# Designing a minibinder for a Streptomyces anti-sigma factor antagonist

A phenylalanine on one helix marks the binding site on our target, an anti-sigma factor antagonist from an unclassified Streptomyces. Together with nearby leucines and an isoleucine, it forms a greasy patch bordered by polar and charged residues. All structures and changes in binding described here come from computation, not experiment.

Target sequence: MSSNVAQENVTDGPDGLVAVTTVTGDLDAGTAPAVYRRALQAISRSPLLVLDLAGTTFCDSSGFNALLRLRRRAEESGGHVALAGPPAQVTRLLTLTGGNVIFPVYSDVAEARAGLLSRAGT

Starting binder, 87 residues: SREKTLEDVLEQVREVLKEEGVDEEVAEEFVEEMREKMDADSRDLKELAEVLEELFKKYLSKIAKDPEQYFEIFVQLLKILEDYAAQ

Structure prediction before any mutation:
């Protein structure tokens, strides 16, 4: 049980509604289930999700699986998942696999929010 | 329950690649290069994952047809390495 695992925020603004889930610490087998559940609740309110990874230190296979599942759920609702500030480990993997097509990456939450709203407006 | 060897890891990797439809010759090349680059004495997940990343860089276009499949295969192989490192 950890209060540091994830926090859900839904932001309203002139550009639309974007949910934000913040992850602090490891994203692994011990934390990924809770992160997934919180982000899924966020997606139920807005299919445009920013997963804020600026505080994430490590991501294992359980973490990556959670990202894939969240993307699938957001896309089923007509939305998308963007990553804000992922650690170099995550960024490198996405670059290697061409995964930035799967998960748009932005430097911070503000940029990710703007990017998701731009994609949804087109 | 028994401890996995590097050869057990390589066989699991081969199986995943086969199940994902990777050409048999490509899968064998991947596995053989993994055997060559992996330190059989290492249980350091970062070191093991770095080898996996090198292999994906080299074999990227031969392993999968689209980025989502690449990512899914990588995650499955990373799980195998995690289990190996944890014993």
């Amino acid at each position: 049980m950890s209060s540091n695992v994830a926090q859900e925020n839904v932001t309203d603004g002139p550009d639309g509604l974007v949910a934000v889930t913040t992850v602090t610490g490891d994203l692994d087998a011990g934390t990924a289930p809770a992160v997934y559940r919180r982000a899924l609740q966020a997606i139920s309110r807005s299919p445009l999700l920013v997963l804020d990874l600026a505080g994430t230190t490590f991501c294992d296979s359980s973490g990556f699986n959670a990202l894939l599942r969240l993307r699938r759920r957001a896309e089923e609702s007509g939305g998308h998942v963007a990553l804000a500030g992922p650690p170099a480990q995550v960024t490198r993997l996405l670059t290697l696999t061409g995964g930035n097509v799967i998960f748009p990456v932005y430097s911070d939450v503000a940029e990710a929010r703007a990017g998701l709203l731009s994609r949804a407006g087109t | 329950s028994r401890e996995k060897t590097l050869e057990d890891v390589l066989e699991q990797v081969r199986e995943v690649l086969k199940e994902e439809g990777v050409d048999e010759e490509v899968a064998e090349e991947f596995v053989e290069e993994m055997r060559e680059k992996m330190d059989a004495d290492s249980r350091d997940l970062k070191e093991l994952a770095e080898v996996l990343e090198e292999l994906f860089k080299k074999y990227l276009s031969k392993i999968a047809k689209d980025p989502e499949q690449y990512f899914e295969i990588f995650v499955q192989l990373l799980k195998i390495l995690e289990d190996y490192a944890a014993q």

That phenylalanine is target F64. The binder's fourth helix lies across it, while the third helix meets target R92 and L96. Every mutation below is in the binder, and each design is built from, and compared with, the best design so far.

1. Y70R/E72R/E82R puts three arginines on helix 4. Binder Y70 rests on target T97, E72 grazes target L68, and E82 hydrogen-bonds to the side chain and backbone of target S61, beside target D60. After these mutations, the binder is predicted to bind more loosely. R70 still touches T97 and R82 lies against D60, but the hydrogen bonds disappear, as does binder P67's contact with target I102. Losing those bonds may outweigh relieving the repulsion between two acids, though no mutation is tested alone.

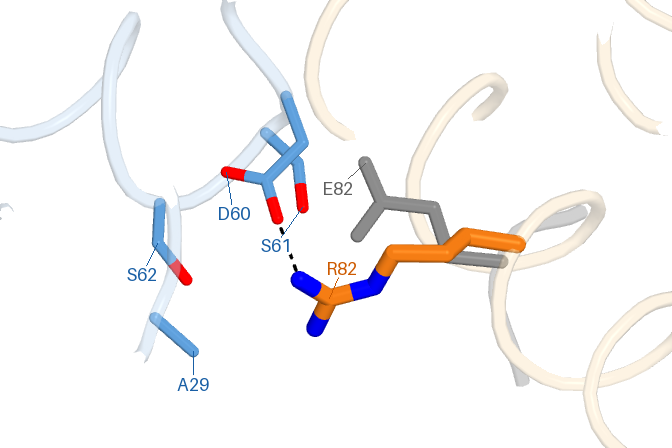
E82R beside target D60 and S61, with the old side chain gray, the new one orange and target residues blue. The close-ups each come from a single predicted structure, whose polar contacts are dashed; the description keeps to bonds found in a majority of the models.

2. K57Y replaces a helix 3 lysine that leans on target L96. The computed effect on binding is neutral. Tyrosine touches the same leucine, and binder E72 gains contact with target L68. A ring and a lysine's hydrocarbon stem apparently serve equally well, so the starting design stays.

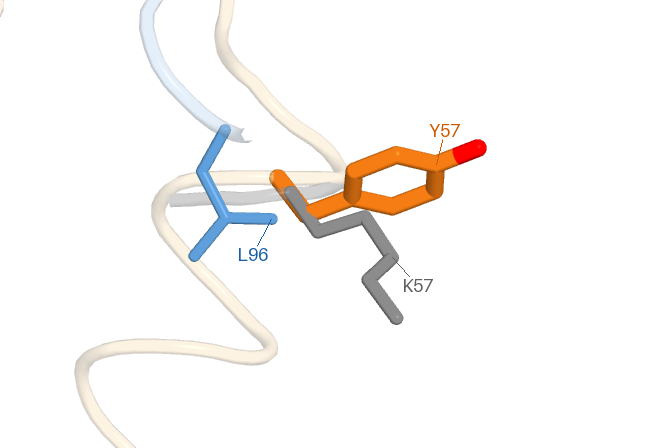
K57Y beside target L96.

3. Q12M/L60G/F71I alters three helices. Binder Q12 has no lasting target contact, L60 touches target L96, and F71 reaches target F64, L68, L93, I102 and F103. This variant's modelled binding is stronger than that of the best design so far, and all three mutations carry forward. I71 sits against target L68 and T97, while M12 and G60 have no steady partners. Smaller side chains may let the helices settle better, but the credit cannot be divided.

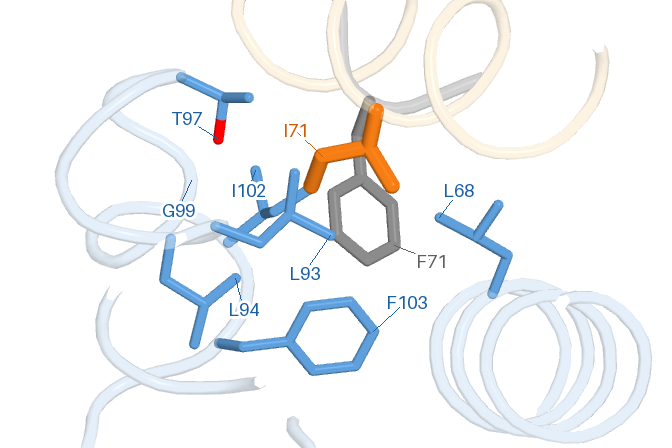
F71I among target L68, L93, T97, I102 and F103.

4. E68W/E82A replaces two acids on helix 4. Binder E68 now forms salt bridges with target R71 and R72 and touches target I102, while E82 bonds to target S61. The prediction is strongly unfavorable. The binder can no longer be placed reliably, plausibly because neither new side chain can supply the polar contacts at its end of the helix.

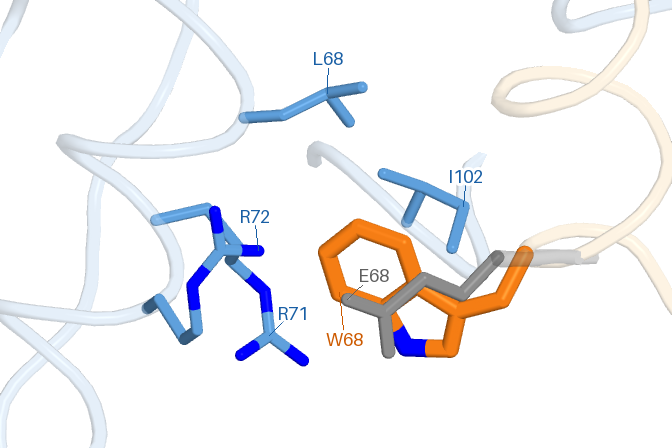
E68W near target L68, R71, R72 and I102.

5. E68R/L78A reverses the charge facing the target's two arginines and trims a leucine that covers target D60, S61 and F64. With these mutations, the binder is expected to bind far more loosely. Binder R68 keeps its contact with target I102 but sits near like charges, and A78 only brushes S61. Repulsion and lost packing probably both matter, despite a new contact between binder V75 and target N65.

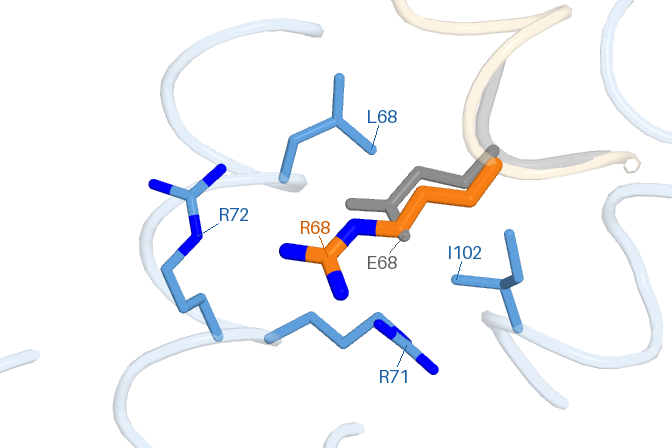
E68R near target R71, R72 and I102.

6. Y70W enlarges a ring that now rests on target L96 and T97. The predicted effect is neutral, and tyrosine stays. Tryptophan keeps both partners and also reaches target L93, a reminder that extra contact need not improve a design.

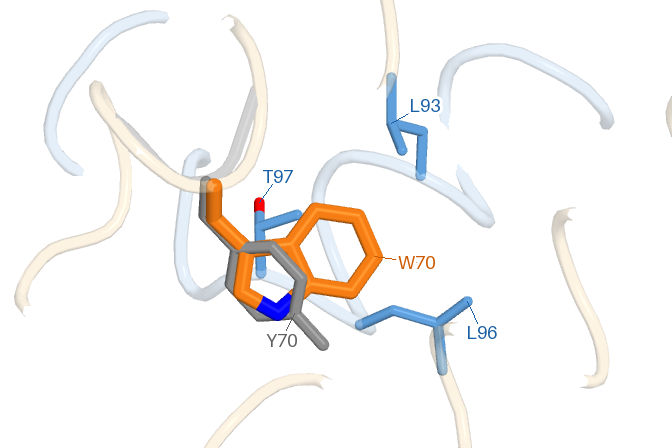
Y70W beside target L93, L96 and T97.

7. E68V/F74M/L78F changes the acid paired with the target arginines, the phenylalanine on target L93, and the leucine over target D60, S61 and F64. Modelled binding is far weaker than for the best design so far. No dependable complex emerges. Valine cannot form salt bridges and a ring at binder position 78 may crowd F64, but these are inferences from chemistry alone.

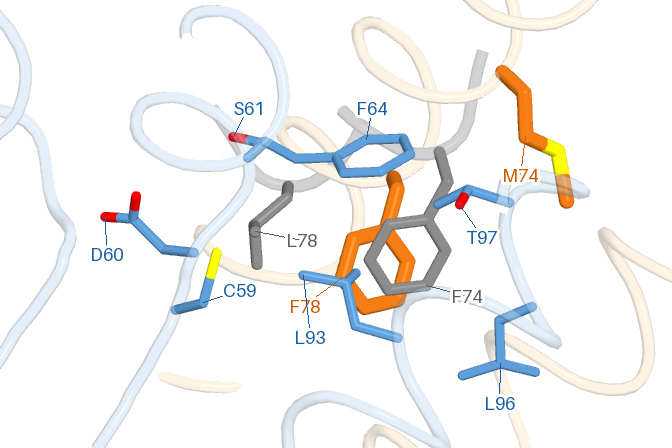
L78F and F74M with target D60, S61, F64 and L93.

8. K46F puts a ring on helix 3 where lysine touches target F58. The change is computed to be unfavorable. The binder shifts, and F46 meets target R92 and L96 instead. Binder I71 and F74 gain contacts, but E53 loses its salt bridge to target R92, K57 leaves target L96, and P67 leaves target G98. The new ring seems to draw the binder into a poorer arrangement.

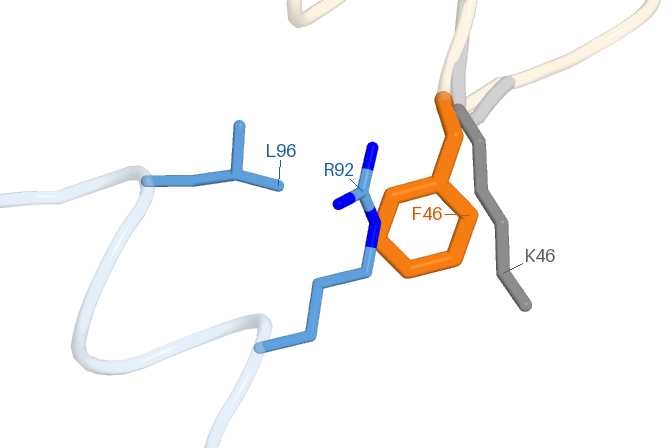
K46F near target R92 and L96, with the old binder laid onto the new pose.

9. E68R/E82P changes the glutamates that engage the target's arginine pair and S61. After this swap, predicted binding is much looser, with no trustworthy placement on the target. Arginine would face its own charge, while proline would give up the S61 hydrogen bonds and could distort the helix.

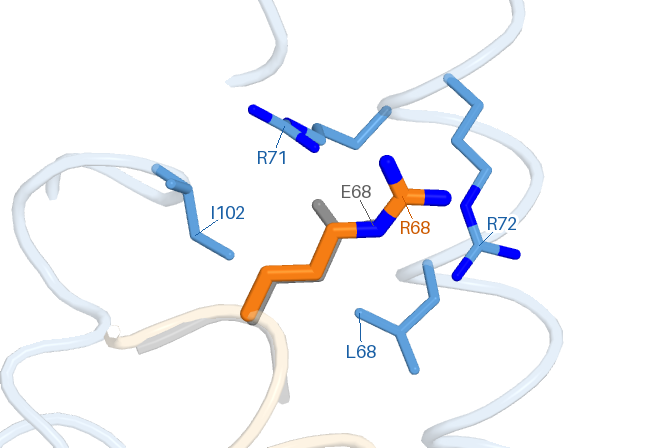
E68R near target R71, R72 and I102, with the variant laid onto the earlier design's pose.

10. E82S alone shortens the side chain that bonds to target S61 and removes its charge from beside target D60. The modelled effect is strongly unfavorable. S82 makes no lasting contact, probably because it cannot reach. This design isolates E82, and suggests that its grip on S61 is worth much more than any repulsion from D60.

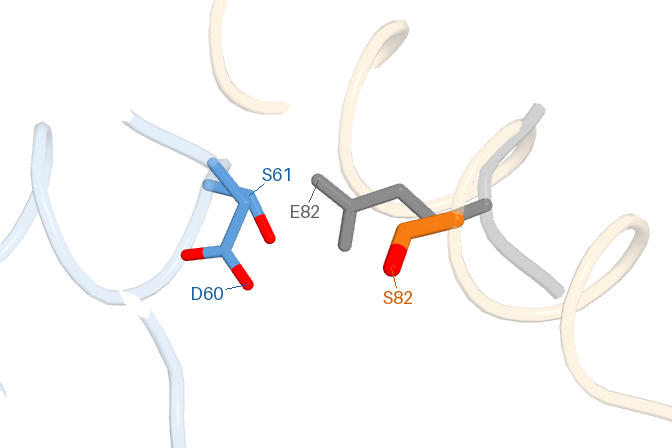
E82S beside target D60 and S61.

11. E72Y/D83E replaces binder E72, now salt-bridged to target R72, and D83, which has no steady partner. This variant's predicted binding is on par with the best design so far, and it is set aside. Y72 lies against target L68, while E83 stays unengaged. New packing may offset the lost bridge, or the bridge may matter little.

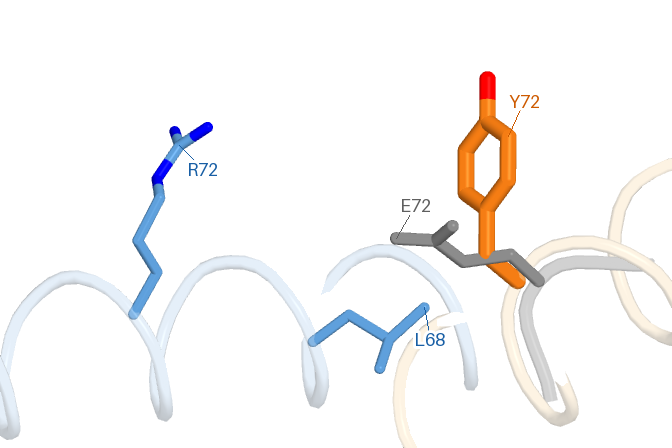
E72Y near target L68 and R72.

12. L45I/E72P/E82R changes a leucine that skims target F58, along with the glutamates engaging target R72 and S61. The computed result is a large loss of binding, and the binder's position becomes uncertain. Removing E82 is a likely cause, and a proline within helix 4 may add to the damage.

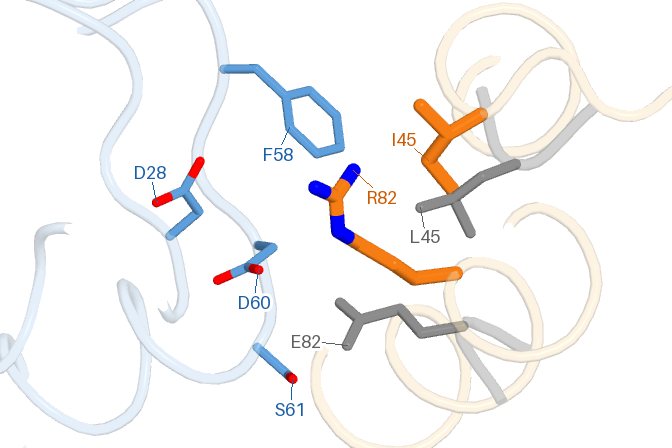
E82R and L45I with target D28, F58, D60 and S61.

13. A40V/A49L enlarges two alanines, one in a loop and one in helix 3, neither in steady contact with the target. After these mutations, the binder is predicted to bind more tightly, and both carry forward. The new side chains make no steady target contact either, so the contacts do not explain the gain.

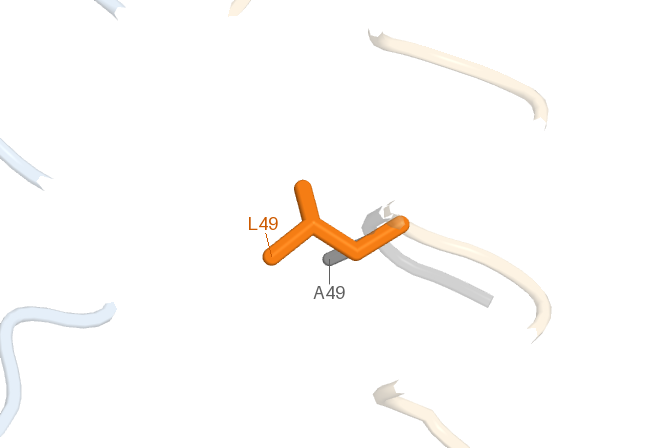
A49L, with no target residue close enough to be drawn.

14. I71F/E82R restores the original ring where isoleucine touches target L68 and T97, and replaces the glutamate bonded to target S61. The predicted effect is strongly unfavorable, and no reliable complex results. Lost hydrogen bonds probably contribute again, while the ring's share cannot be separated.

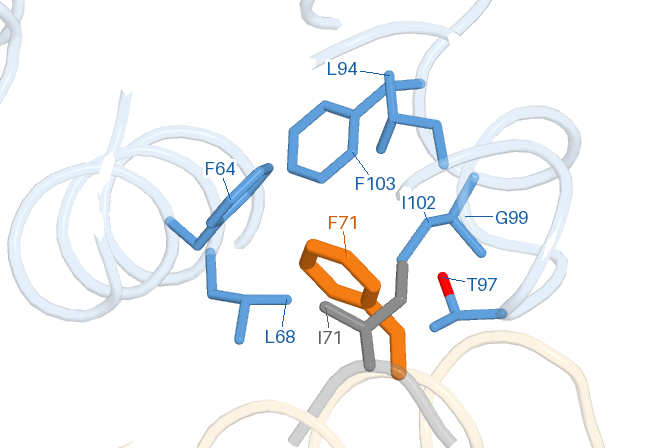
I71F among target F64, L68, T97, I102 and F103.

15. Y70G removes the side chain resting on target T97. Modelled binding is stronger than for the best design so far, and the mutation is kept. G70 scarcely reaches T97, but binder F56 now meets it, and binder I71 gains target L93 and I102. Since tryptophan brings no benefit here either, a ring may contribute little itself while keeping its neighbors from closing in.

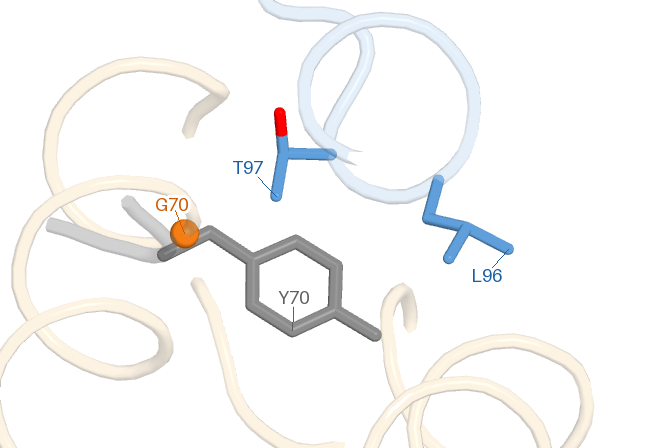
Y70G beside target L96 and T97.

16. K79S shortens a lysine that only grazes target S61. The prediction shows essentially no change, and lysine stays. Serine grazes the same residue, and binder E82 gains contact with target D60. Position 79 appears too peripheral for this swap to matter.

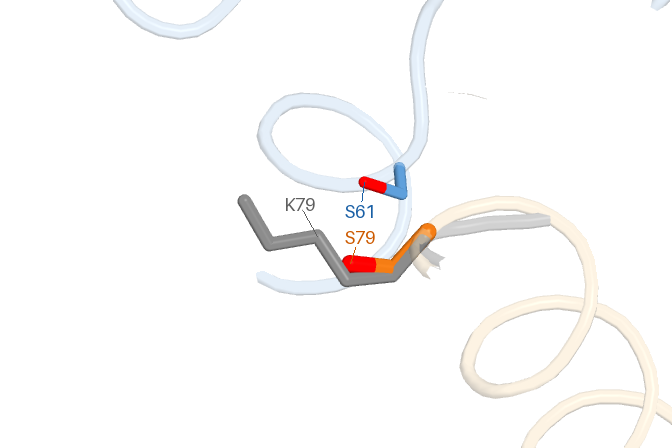
K79S beside target S61.

The best design overall is design 15, which carries Q12M/A40V/A49L/L60G/Y70G/F71I. Its predicted binding is far better than the starting binder's, and its interface is modelled with confidence.

Final sequence: SREKTLEDVLEMVREVLKEEGVDEEVAEEFVEEMREKMDVDSRDLKELLEVLEELFKKYGSKIAKDPEQGIEIFVQLLKILEDYAAQ

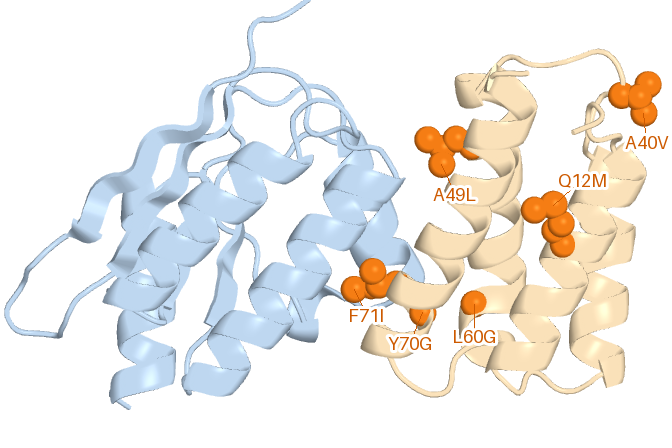
The final complex, with the target pale blue, the binder pale orange and side chains that differ from the start as orange spheres.

Against this target, the predictions favor a helix with a hydrophobic middle and a glutamate near each end. Binder E82 has the clearest support, reaching both the side chain and backbone of target S61. Binder E68 pairs with target R71 and looks valuable too, though it is only ever changed alongside other residues.

Between them, binder I71 fits among target L68, L93, T97, I102 and F103, binder F74 covers target L93, and binder V75 and L78 cover target S61 and F64. On helix 3, E53 supplies an acid for target R92, while F56 and K57 offer nonpolar surface to target L96. Glycine is favored over a ring at binder position 70, apparently because it makes room for this packing.

The predictions argue against replacing E82, even though it sits beside another acid, and against phenylalanine at binder position 46. With less certainty, since the mutations come in groups, they also disfavor positive charge at binder position 68, shrinking or enlarging L78, and prolines at binder positions 72 and 82.